# Interface mutations in a minibinder against a Nocardiopsis 8-oxo-dGTP diphosphatase

The binding site on this Nocardiopsis 8-oxo-dGTP diphosphatase posed a mixed chemical problem. Tryptophan, histidine and methionine side chains lay among arginines and glutamates, so a binder had to cover nonpolar surface while accommodating charges of both signs. All structures and outcomes described here were computed, and none was measured experimentally.

Target sequence: MQDGDGNGWVSLPDGSRRWGLYGAAGLLLYADDMSGTGHVLLQHRAEWTHMGGLWGIPGGARNRDETPLEAAVREFREEVTGDLSEYTVLGVHEHDLSVWRYDTFLVRMPELVPFHPGNSESLEVRWVSLDEAGGLPLLPAFRSAWPQLLAGLGAPSETSGA

Starting minibinder, 91 residues: MKEKVEELTPKGKNEGLKKKLSLKQVSKDSDKFEVTLEFEKDGEEETTVTFINLDPDDEDAIDSAFYDLDGDFLETLEEKFGLEFAYDPEF

Computed backbone of the complex, before any changes:
Amino acid sequence: MQDGDGNGWVSLPDGSRRWGLYGAAGLLLYADDMSGTGHVLLQHRAEWTHMGGLWGIPGGARNRDETPLEAAVREFREEVTGDLSEYTVLGVHEHDLSVWRYDTFLVRMPELVPFHPGNSESLEVRWVSLDEAGGLPLLPAFRSAWPQLLAGLGAPSETSGA
Amino acid sequence: MKEKVEELTPKGKNEGLKKKLSLKQVSKDSDKFEVTLEFEKDGEEETTVTFINLDPDDEDAIDSAFYDLDGDFLETLEEKFGLEFAYDPEF
């Protein structure tokens, strides 16, 4: 167990709790298929995890000495098997609650790289079209952030001609 | 009527546990929600019923309450049975 391990609860002023002593971070991967339809990579969470059985993104608590991006990439590589060697960071969605934060890095991939669960924390990992993503049983905070995440991806280029 | 339900029977890790958490609006247009925690493991079986108040028109508040209740439930099971769960940020 590393010193500075970020696993643990932070109490918010309203009495609710958030996981991650130093905040948390994750990657929302985006790619177009061959027809130009945008997809995001989502994770179907294992039943033994908190809020198991719902969908979200690969991510987790930041360690003390990591940047948010370093944490997001580390967590992705721990949770997902596949080639994450070519990617472009498009931006970051900052969910900042002052005493705690979650940073979602919006990442463009060159194609729908085949990814698979890398450990027992996921039932599956799947590229889901942007239109279909909203219909999955998403983690509540991810669902609430979805409109802002979608706006930050390349999705506006597909809908900007409307 | 608003309702959130999680019912899990973990395979592999924590095998042998059955757990159910539900958060159900008591009646149409009521602010009162019934919280039911049920578990079974190693011949032990418990059901706990409590009540909380939530705005039934505030889906984010209901989802946040369910998230916290589930976290608390898992911690209770860890203490009682020495189980291990993974905790996750809200994303």
């Amino acid at each position: 167990m590393q010193d500075g391990d970020g696993n643990g609860w932070v109490s918010l002023p309203d009495g609710s709790r958030r996981w991650g002593l130093y905040g948390a971070a994750g990657l929302l991967l985006y790619a177009d298929d061959m027809s130009g339809t945008g997809h995001v990579l989502l994770q179907h969470r294992a039943e033994w995890t908190h809020m198991g059985g719902l969908w979200g993104i690969p991510g987790g608590a930041r360690n003390r000495d990591e940047t948010p991006l370093e944490a997001a990439v580390r967590e992705f590589r721990e949770e997902v098997t596949g080639d994450l060697s070519e990617y472009t960071v498009l931006g970051v969605h900052e969910h900042d609650l002052s005493v705690w934060r979650y940073d979602t890095f919006l990442v463009r991939m060159p194609e729908l790289v085949p990814f698979h669960p890398g450990n027992s924390e996921s039932l599956e990992v799947r590229w889901v079209s942007l239109d279909e993503a909203g219909g999955l049983p998403l983690l509540p905070a991810f669902r609430s952030a979805w409109p802002q995440l979608l706006a930050g991806l390349g999705a506006p280029s597909e809908t900007s001609g409307a | 009527m608003k309702e959130k339900v999680e019912e899990l029977t973990p395979k592999g890790k924590n095998e042998g546990l059955k757990k159910k958490l539900s958060l159900k609006q008591v009646s149409k247009d009521s602010d009162k929600f019934e919280v039911t925690l049920e578990f079974e493991k190693d011949g032990e079986e418990e059901t706990t019923v409590t009540f909380i108040n939530l705005d039934p028109d505030d889906e984010d508040a209901i989802d946040s309450a369910f998230y916290d209740l589930d976290g608390d439930f898992l911690e209770t099971l860890e203490e009682k049975f020495g189980l291990e769960f993974a905790y996750d940020p809200e994303f």

Each variant added one mutation to the running best, which was initially the starting design.

## The binder helix near target Arg17

Mutating binder Asn68's position from its starting aspartate, Asp68 to Asn, made for a better predicted binder. The aspartate had rested against target Ser16, and the asparagine kept that contact while adding a hydrogen bond to the backbone of target Arg17. An amide can donate a hydrogen bond where a carboxylate cannot, which probably explained the gain. Asn68 was carried forward.

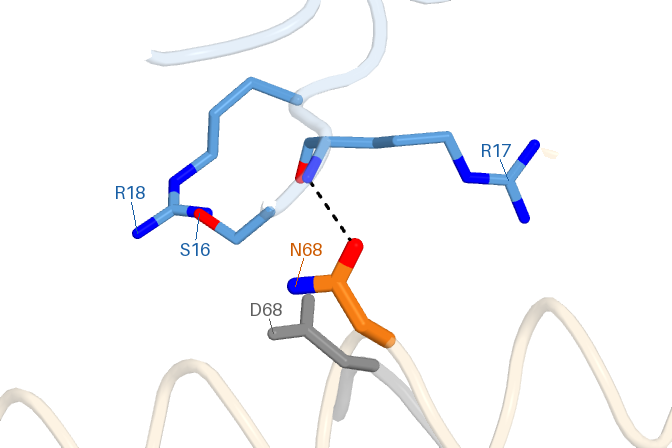
Binder Asp68 to Asn near target Ser16, Arg17 and Arg18, with the old side chain gray, the new one orange and target residues blue. These views use one predicted model apiece and draw its polar contacts as dashes; some don't hold up in repeat predictions, and the text doesn't count them.

Following Glu75 to Tyr, the binder was predicted to bind far less tightly. The glutamate had formed a hydrogen bond with target Trp9 and a salt bridge with target Arg17. The variant could not be placed reliably on the target, so poor accommodation of the bulky ring remained only a possible cause.

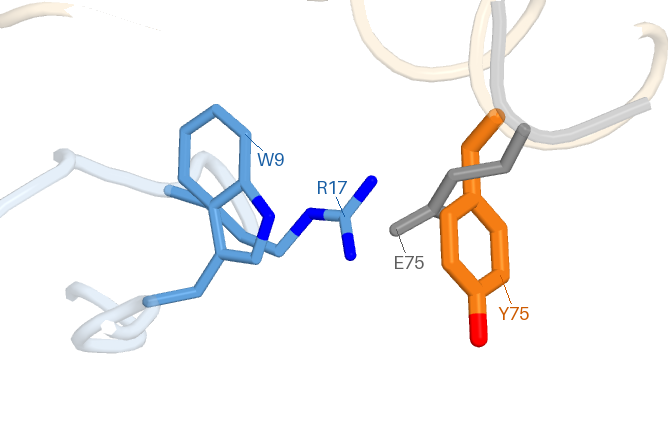
Binder Glu75 to Tyr beside target Trp9 and Arg17.

## The binder loops near target Arg45 and Trp48

When the binder acquired Asp88 to Ser, the modelled complex became far more stable. In the C-terminal loop, the aspartate had paired with target Arg45 but also lay near the like charge of target Glu121. The serine only grazed target Trp19, Arg45 and His50, while binder Pro10 gained contact with target Trp48. Relief of charge repulsion plausibly outweighed the lost salt bridge, and Ser88 joined Asn68 in the running best.

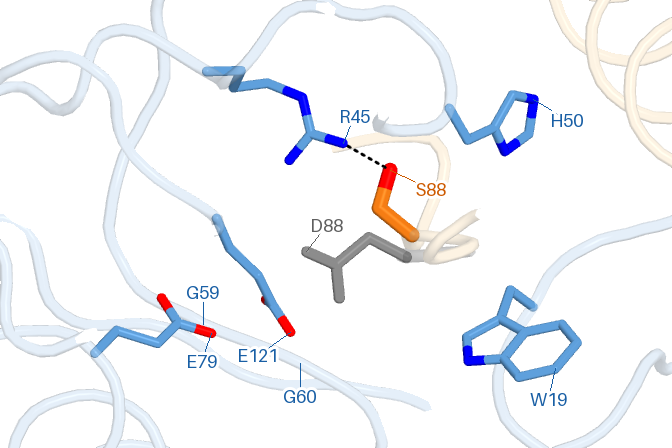
Binder Asp88 to Ser among target residues including Trp19, Arg45, His50 and Glu121.

Compared with this running best, the Ala86 to Gly variant had much weaker predicted binding. The alanine had contacted target Trp48, Thr49 and Glu121 and shared a main-chain hydrogen bond with target His50. Glycine retained only a faint contact with Trp48. Removing the methyl group probably both reduced packing and loosened the loop.

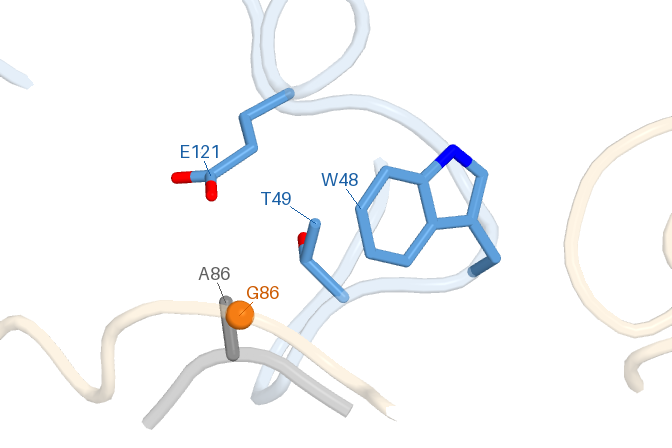
Binder Ala86 to Gly near target Trp48, Thr49 and Glu121.

Tyr87 to Ile underperformed the running best by a wide margin in the predictions. Both side chains met target Trp9, Trp19 and His50, so the local partners did not explain the difference. Elsewhere, some contacts appeared, including a salt bridge from binder Asp63 to target Arg143, but binder Tyr67 lost its interactions with target Arg18 and Trp19. A branched side chain may have fitted this aromatic cluster less well than a flat ring.

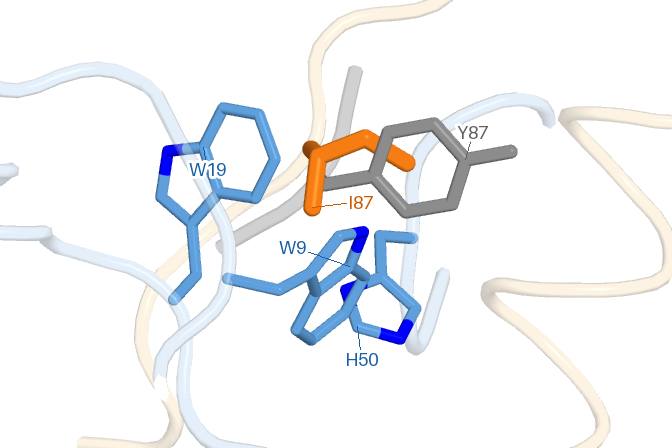
Binder Tyr87 to Ile with target Trp9, Trp19 and His50.

Against the target, Lys13 to His left predicted binding essentially unchanged. Either residue, in the loop after the binder's first strand, leaned on target Trp48, suggesting that an imidazole and lysine's methylene chain covered the indole about equally well. Lys13 was retained.

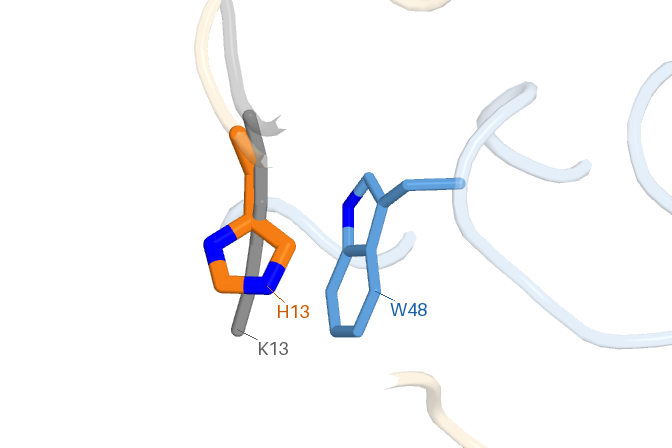
Binder Lys13 to His beside target Trp48.

## The helix face along target His50, Trp9 and Ser16

After Leu74 to Lys, the binder was expected to hold the target far less tightly. The leucine had lain against target His50, and no dependable arrangement emerged for the variant. One possible cause was the cost of bringing a charged group into a position suited to nonpolar packing.

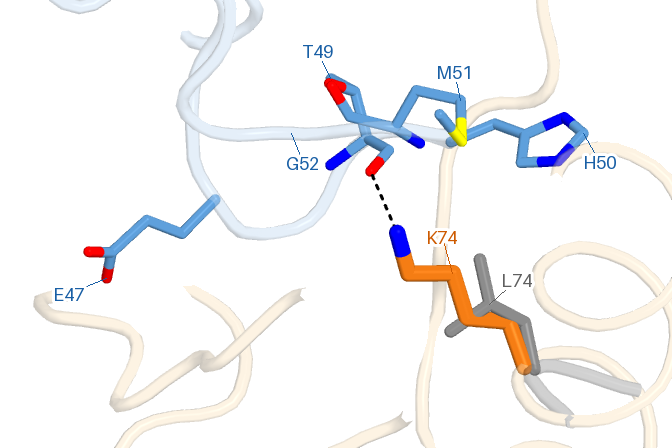
Binder Leu74 to Lys near target Glu47, Thr49, His50, Met51 and Gly52.

With Glu75 to Gln, the computed complex was about as stable as before. A hydrogen bond to target Arg17 replaced the salt bridge, the bond to target Trp9 disappeared, and binder Pro10 lost contact with target Glu47. The negative charge therefore seemed dispensable when size and polarity were preserved, unlike in the tyrosine variant. Glu75 stayed in the running best.

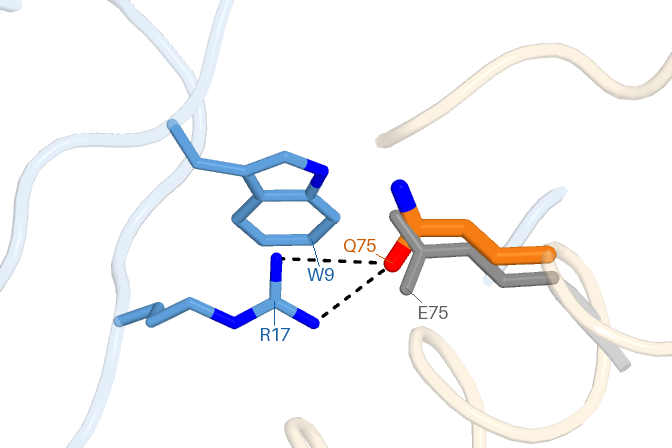
Binder Glu75 to Gln with target Trp9 and Arg17.

The Asp70 to Tyr variant was predicted to bind much more weakly than the running best. The aspartate had nestled against target His50 and Met51 and hydrogen-bonded to the Met51 backbone. The variant's placement was uncertain, but a large ring presumably could not reproduce this close polar contact.

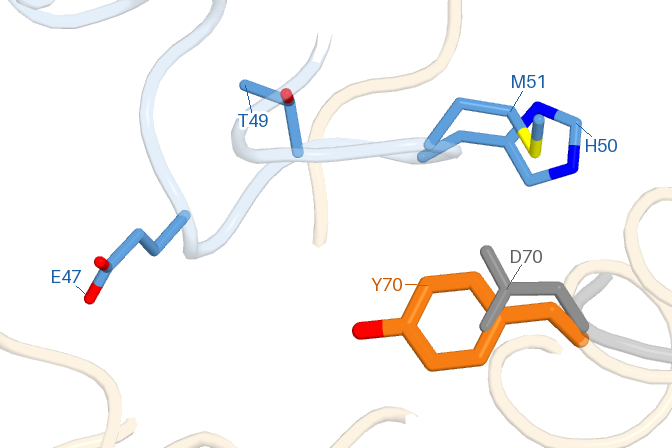
Binder Asp70 to Tyr near target Glu47, Thr49, His50 and Met51.

Leu74 to Ile fell far below the running best in predicted binding. No trustworthy model showed what became of the contact with target His50. Since isoleucine is also nonpolar, hydrophobicity alone appeared insufficient here. Leucine's shape, which neither isoleucine nor lysine shares, probably mattered.

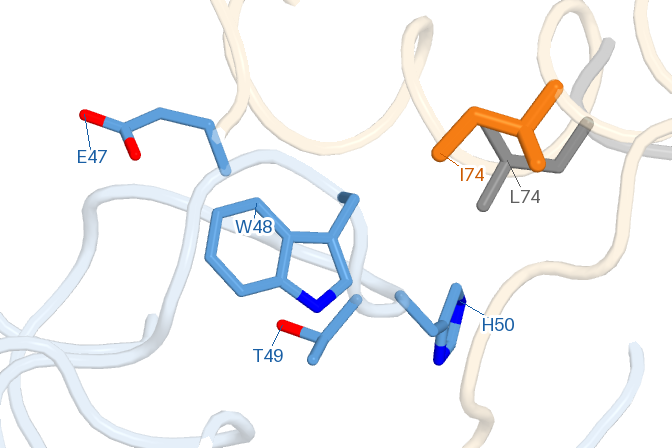
Binder Leu74 to Ile beside target Glu47, Trp48, Thr49 and His50.

Tyr67 to Asn made for a far worse predicted binder. The tyrosine had spanned target Trp9, Arg18, His50 and Met51, hydrogen-bonding to the target Trp19 backbone and, through its own backbone, to His50. The variant gave no reliable complex, and asparagine was probably too short to bridge these partners.

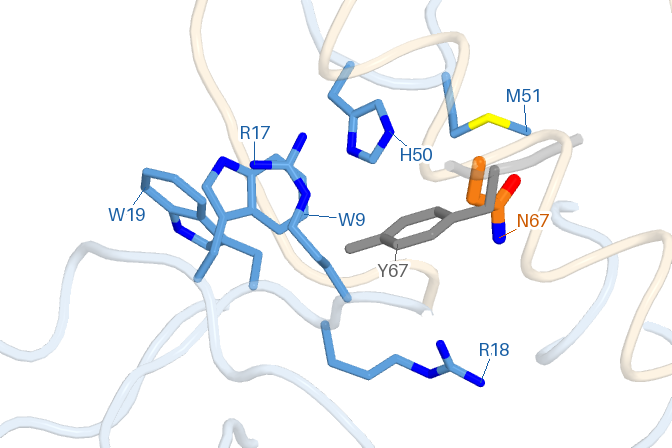
Binder Tyr67 to Asn among target residues including Trp9, Arg18, Trp19, His50 and Met51.

Following Asn68 to Gln, the binder was modelled as binding less tightly. Glutamine still touched target Ser16 but lost both the packing against target Arg17 and the hydrogen bond to its backbone. The extra methylene apparently moved the amide out of position.

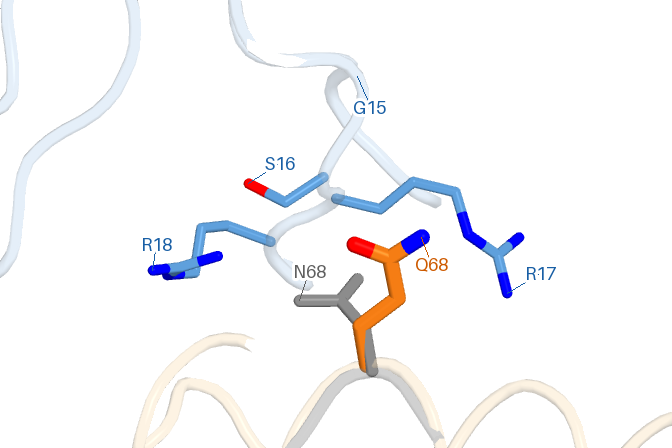
Binder Asn68 to Gln near target Gly15, Ser16, Arg17 and Arg18.

When the binder instead acquired Asn68 to Glu, the predicted complex was far less stable. Again only the contact with target Ser16 remained. Glutamate combined glutamine's length with aspartate's inability to donate a side-chain hydrogen bond, which may have accounted for the larger penalty. Asn68 was kept.

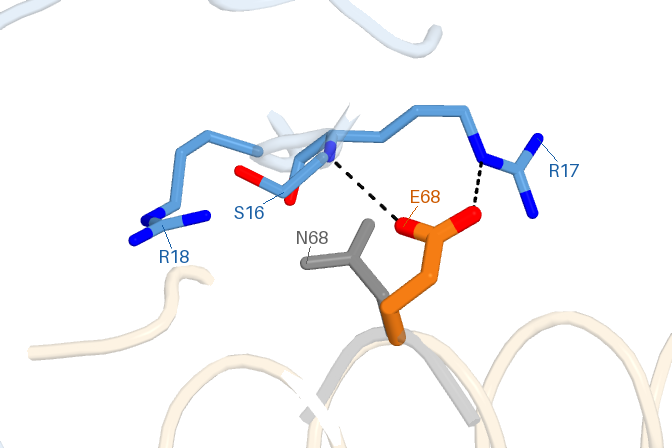
Binder Asn68 to Glu with target Ser16, Arg17 and Arg18.

## The binder's C-terminal loop and first strand

Relative to the running best, the Pro89 to Ile variant showed much weaker computed binding. The proline had fitted against target Ala24, Gly60 and Tyr102, whereas the variant had no well-defined position on the target. The compact ring may have filled this space while also restraining the loop backbone.

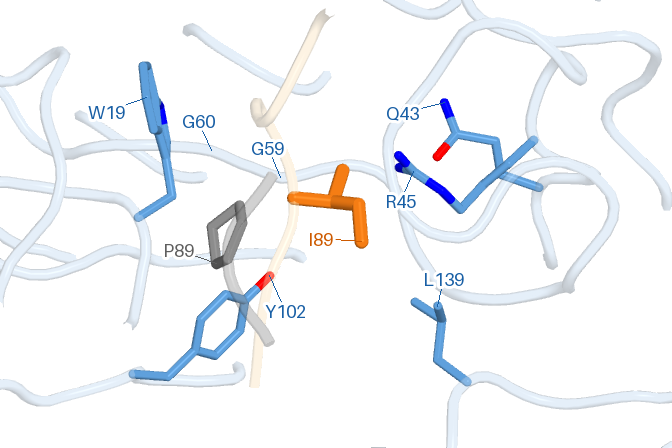
Binder Pro89 to Ile among target residues including Trp19, Arg45, Gly60 and Tyr102.

Leu8 to Phe was predicted to underperform the running best substantially. From the first strand, the leucine had reached target Glu47 and Gly52. Phenylalanine kept only Glu47, and binder Pro10 lost contact with target Trp48, suggesting that the larger ring displaced this edge of the interface.

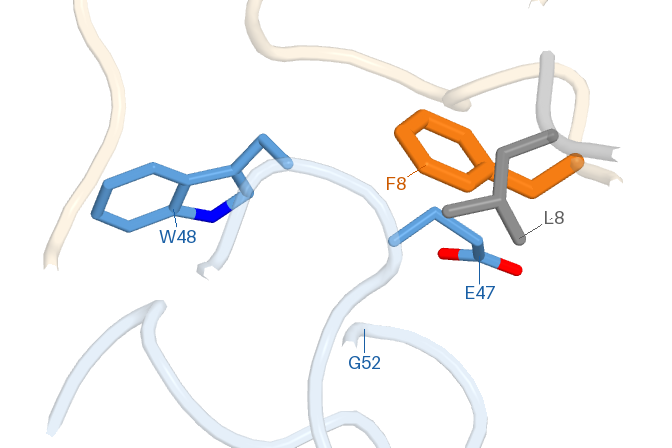
Binder Leu8 to Phe near target Glu47, Trp48 and Gly52.

Against the target, Tyr87 to Ala produced a far poorer predicted binder. It removed the ring that had lain against target Trp9, Trp19 and His50, and the resulting complex could not be modelled with confidence. Together with the isoleucine variant, this pointed to a need for a broad aromatic surface.

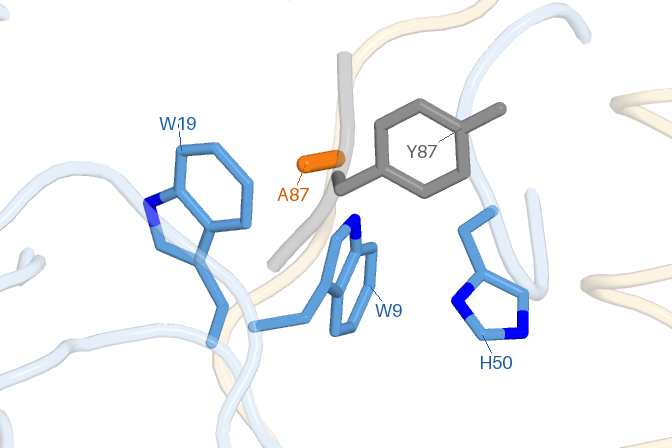
Binder Tyr87 to Ala beside target Trp9, Trp19 and His50.

Following Glu90 to Pro, the binder was predicted to bind more tightly. The glutamate had touched target Arg18 and Ala141 and formed a salt bridge with the arginine. Proline gave up that bridge but kept both neighbors, reached target Trp100 and gained a main-chain hydrogen bond with Ala141, although binder Phe91 lost contact with target Ala145. The added interactions and a stiffer loop probably outweighed the losses, and Pro90 was adopted.

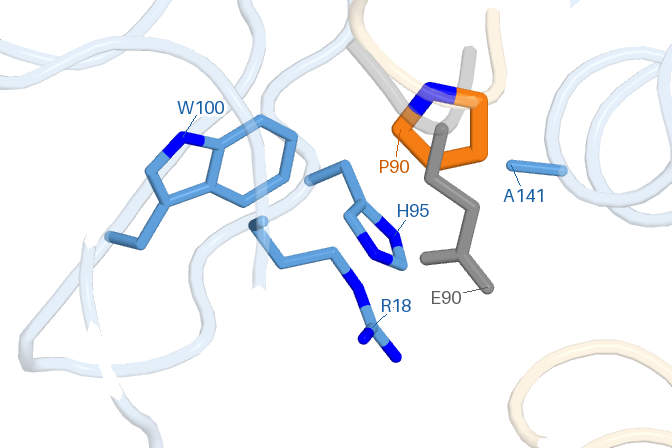
Binder Glu90 to Pro with target Arg18, His95, Trp100 and Ala141.

## The interface as a whole

The best design overall combined Asp68 to Asn, Asp88 to Ser and Glu90 to Pro. It was predicted to bind far better than the starting design, and its interface was modelled with confidence.

Final sequence: MKEKVEELTPKGKNEGLKKKLSLKQVSKDSDKFEVTLEFEKDGEEETTVTFINLDPDDEDAIDSAFYNLDGDFLETLEEKFGLEFAYSPPF

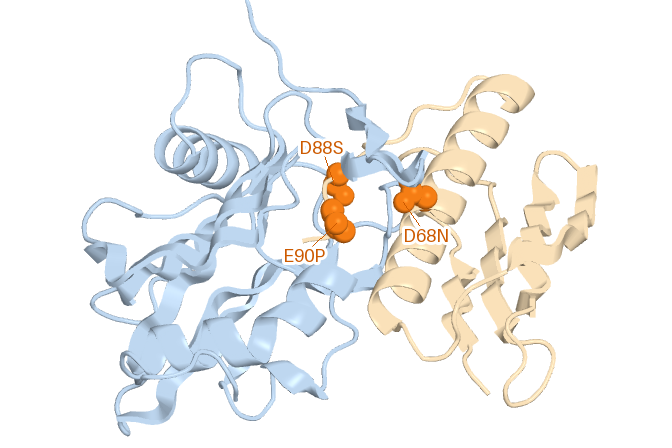
The final complex, with the target pale blue, the binder pale orange and the side chains that differ from the start as orange spheres.

On the binder helix, the predictions favored a large aromatic at Tyr67, a short hydrogen-bond acceptor at Asp70 and the nonpolar shape of Leu74, all gathered around target His50. Position 68 did best with a short amide directed at the target Arg17 backbone, while position 75 accepted glutamate or glutamine.

In the binder's C-terminal loop, they favored the methyl group of Ala86, the ring of Tyr87, prolines at 89 and 90, and a small neutral residue at 88, where serine hydrogen-bonded to target Arg45 in the final model. Binder Phe91 lay among target His95, Tyr102, Ala141 and Phe142 but was never varied. Nearer the binder's N terminus, leucine was preferred at 8, and lysine or histidine served at 13.

The predictions disfavored acidic residues at binder positions 68, 88 and 90, even where a salt bridge was available. They also weighed against aromatic bulk at 8, 70 and 75, a longer side chain at 68, lysine at 74, isoleucine at 74, 87 or 89, and smaller side chains at 67, 86 and 87.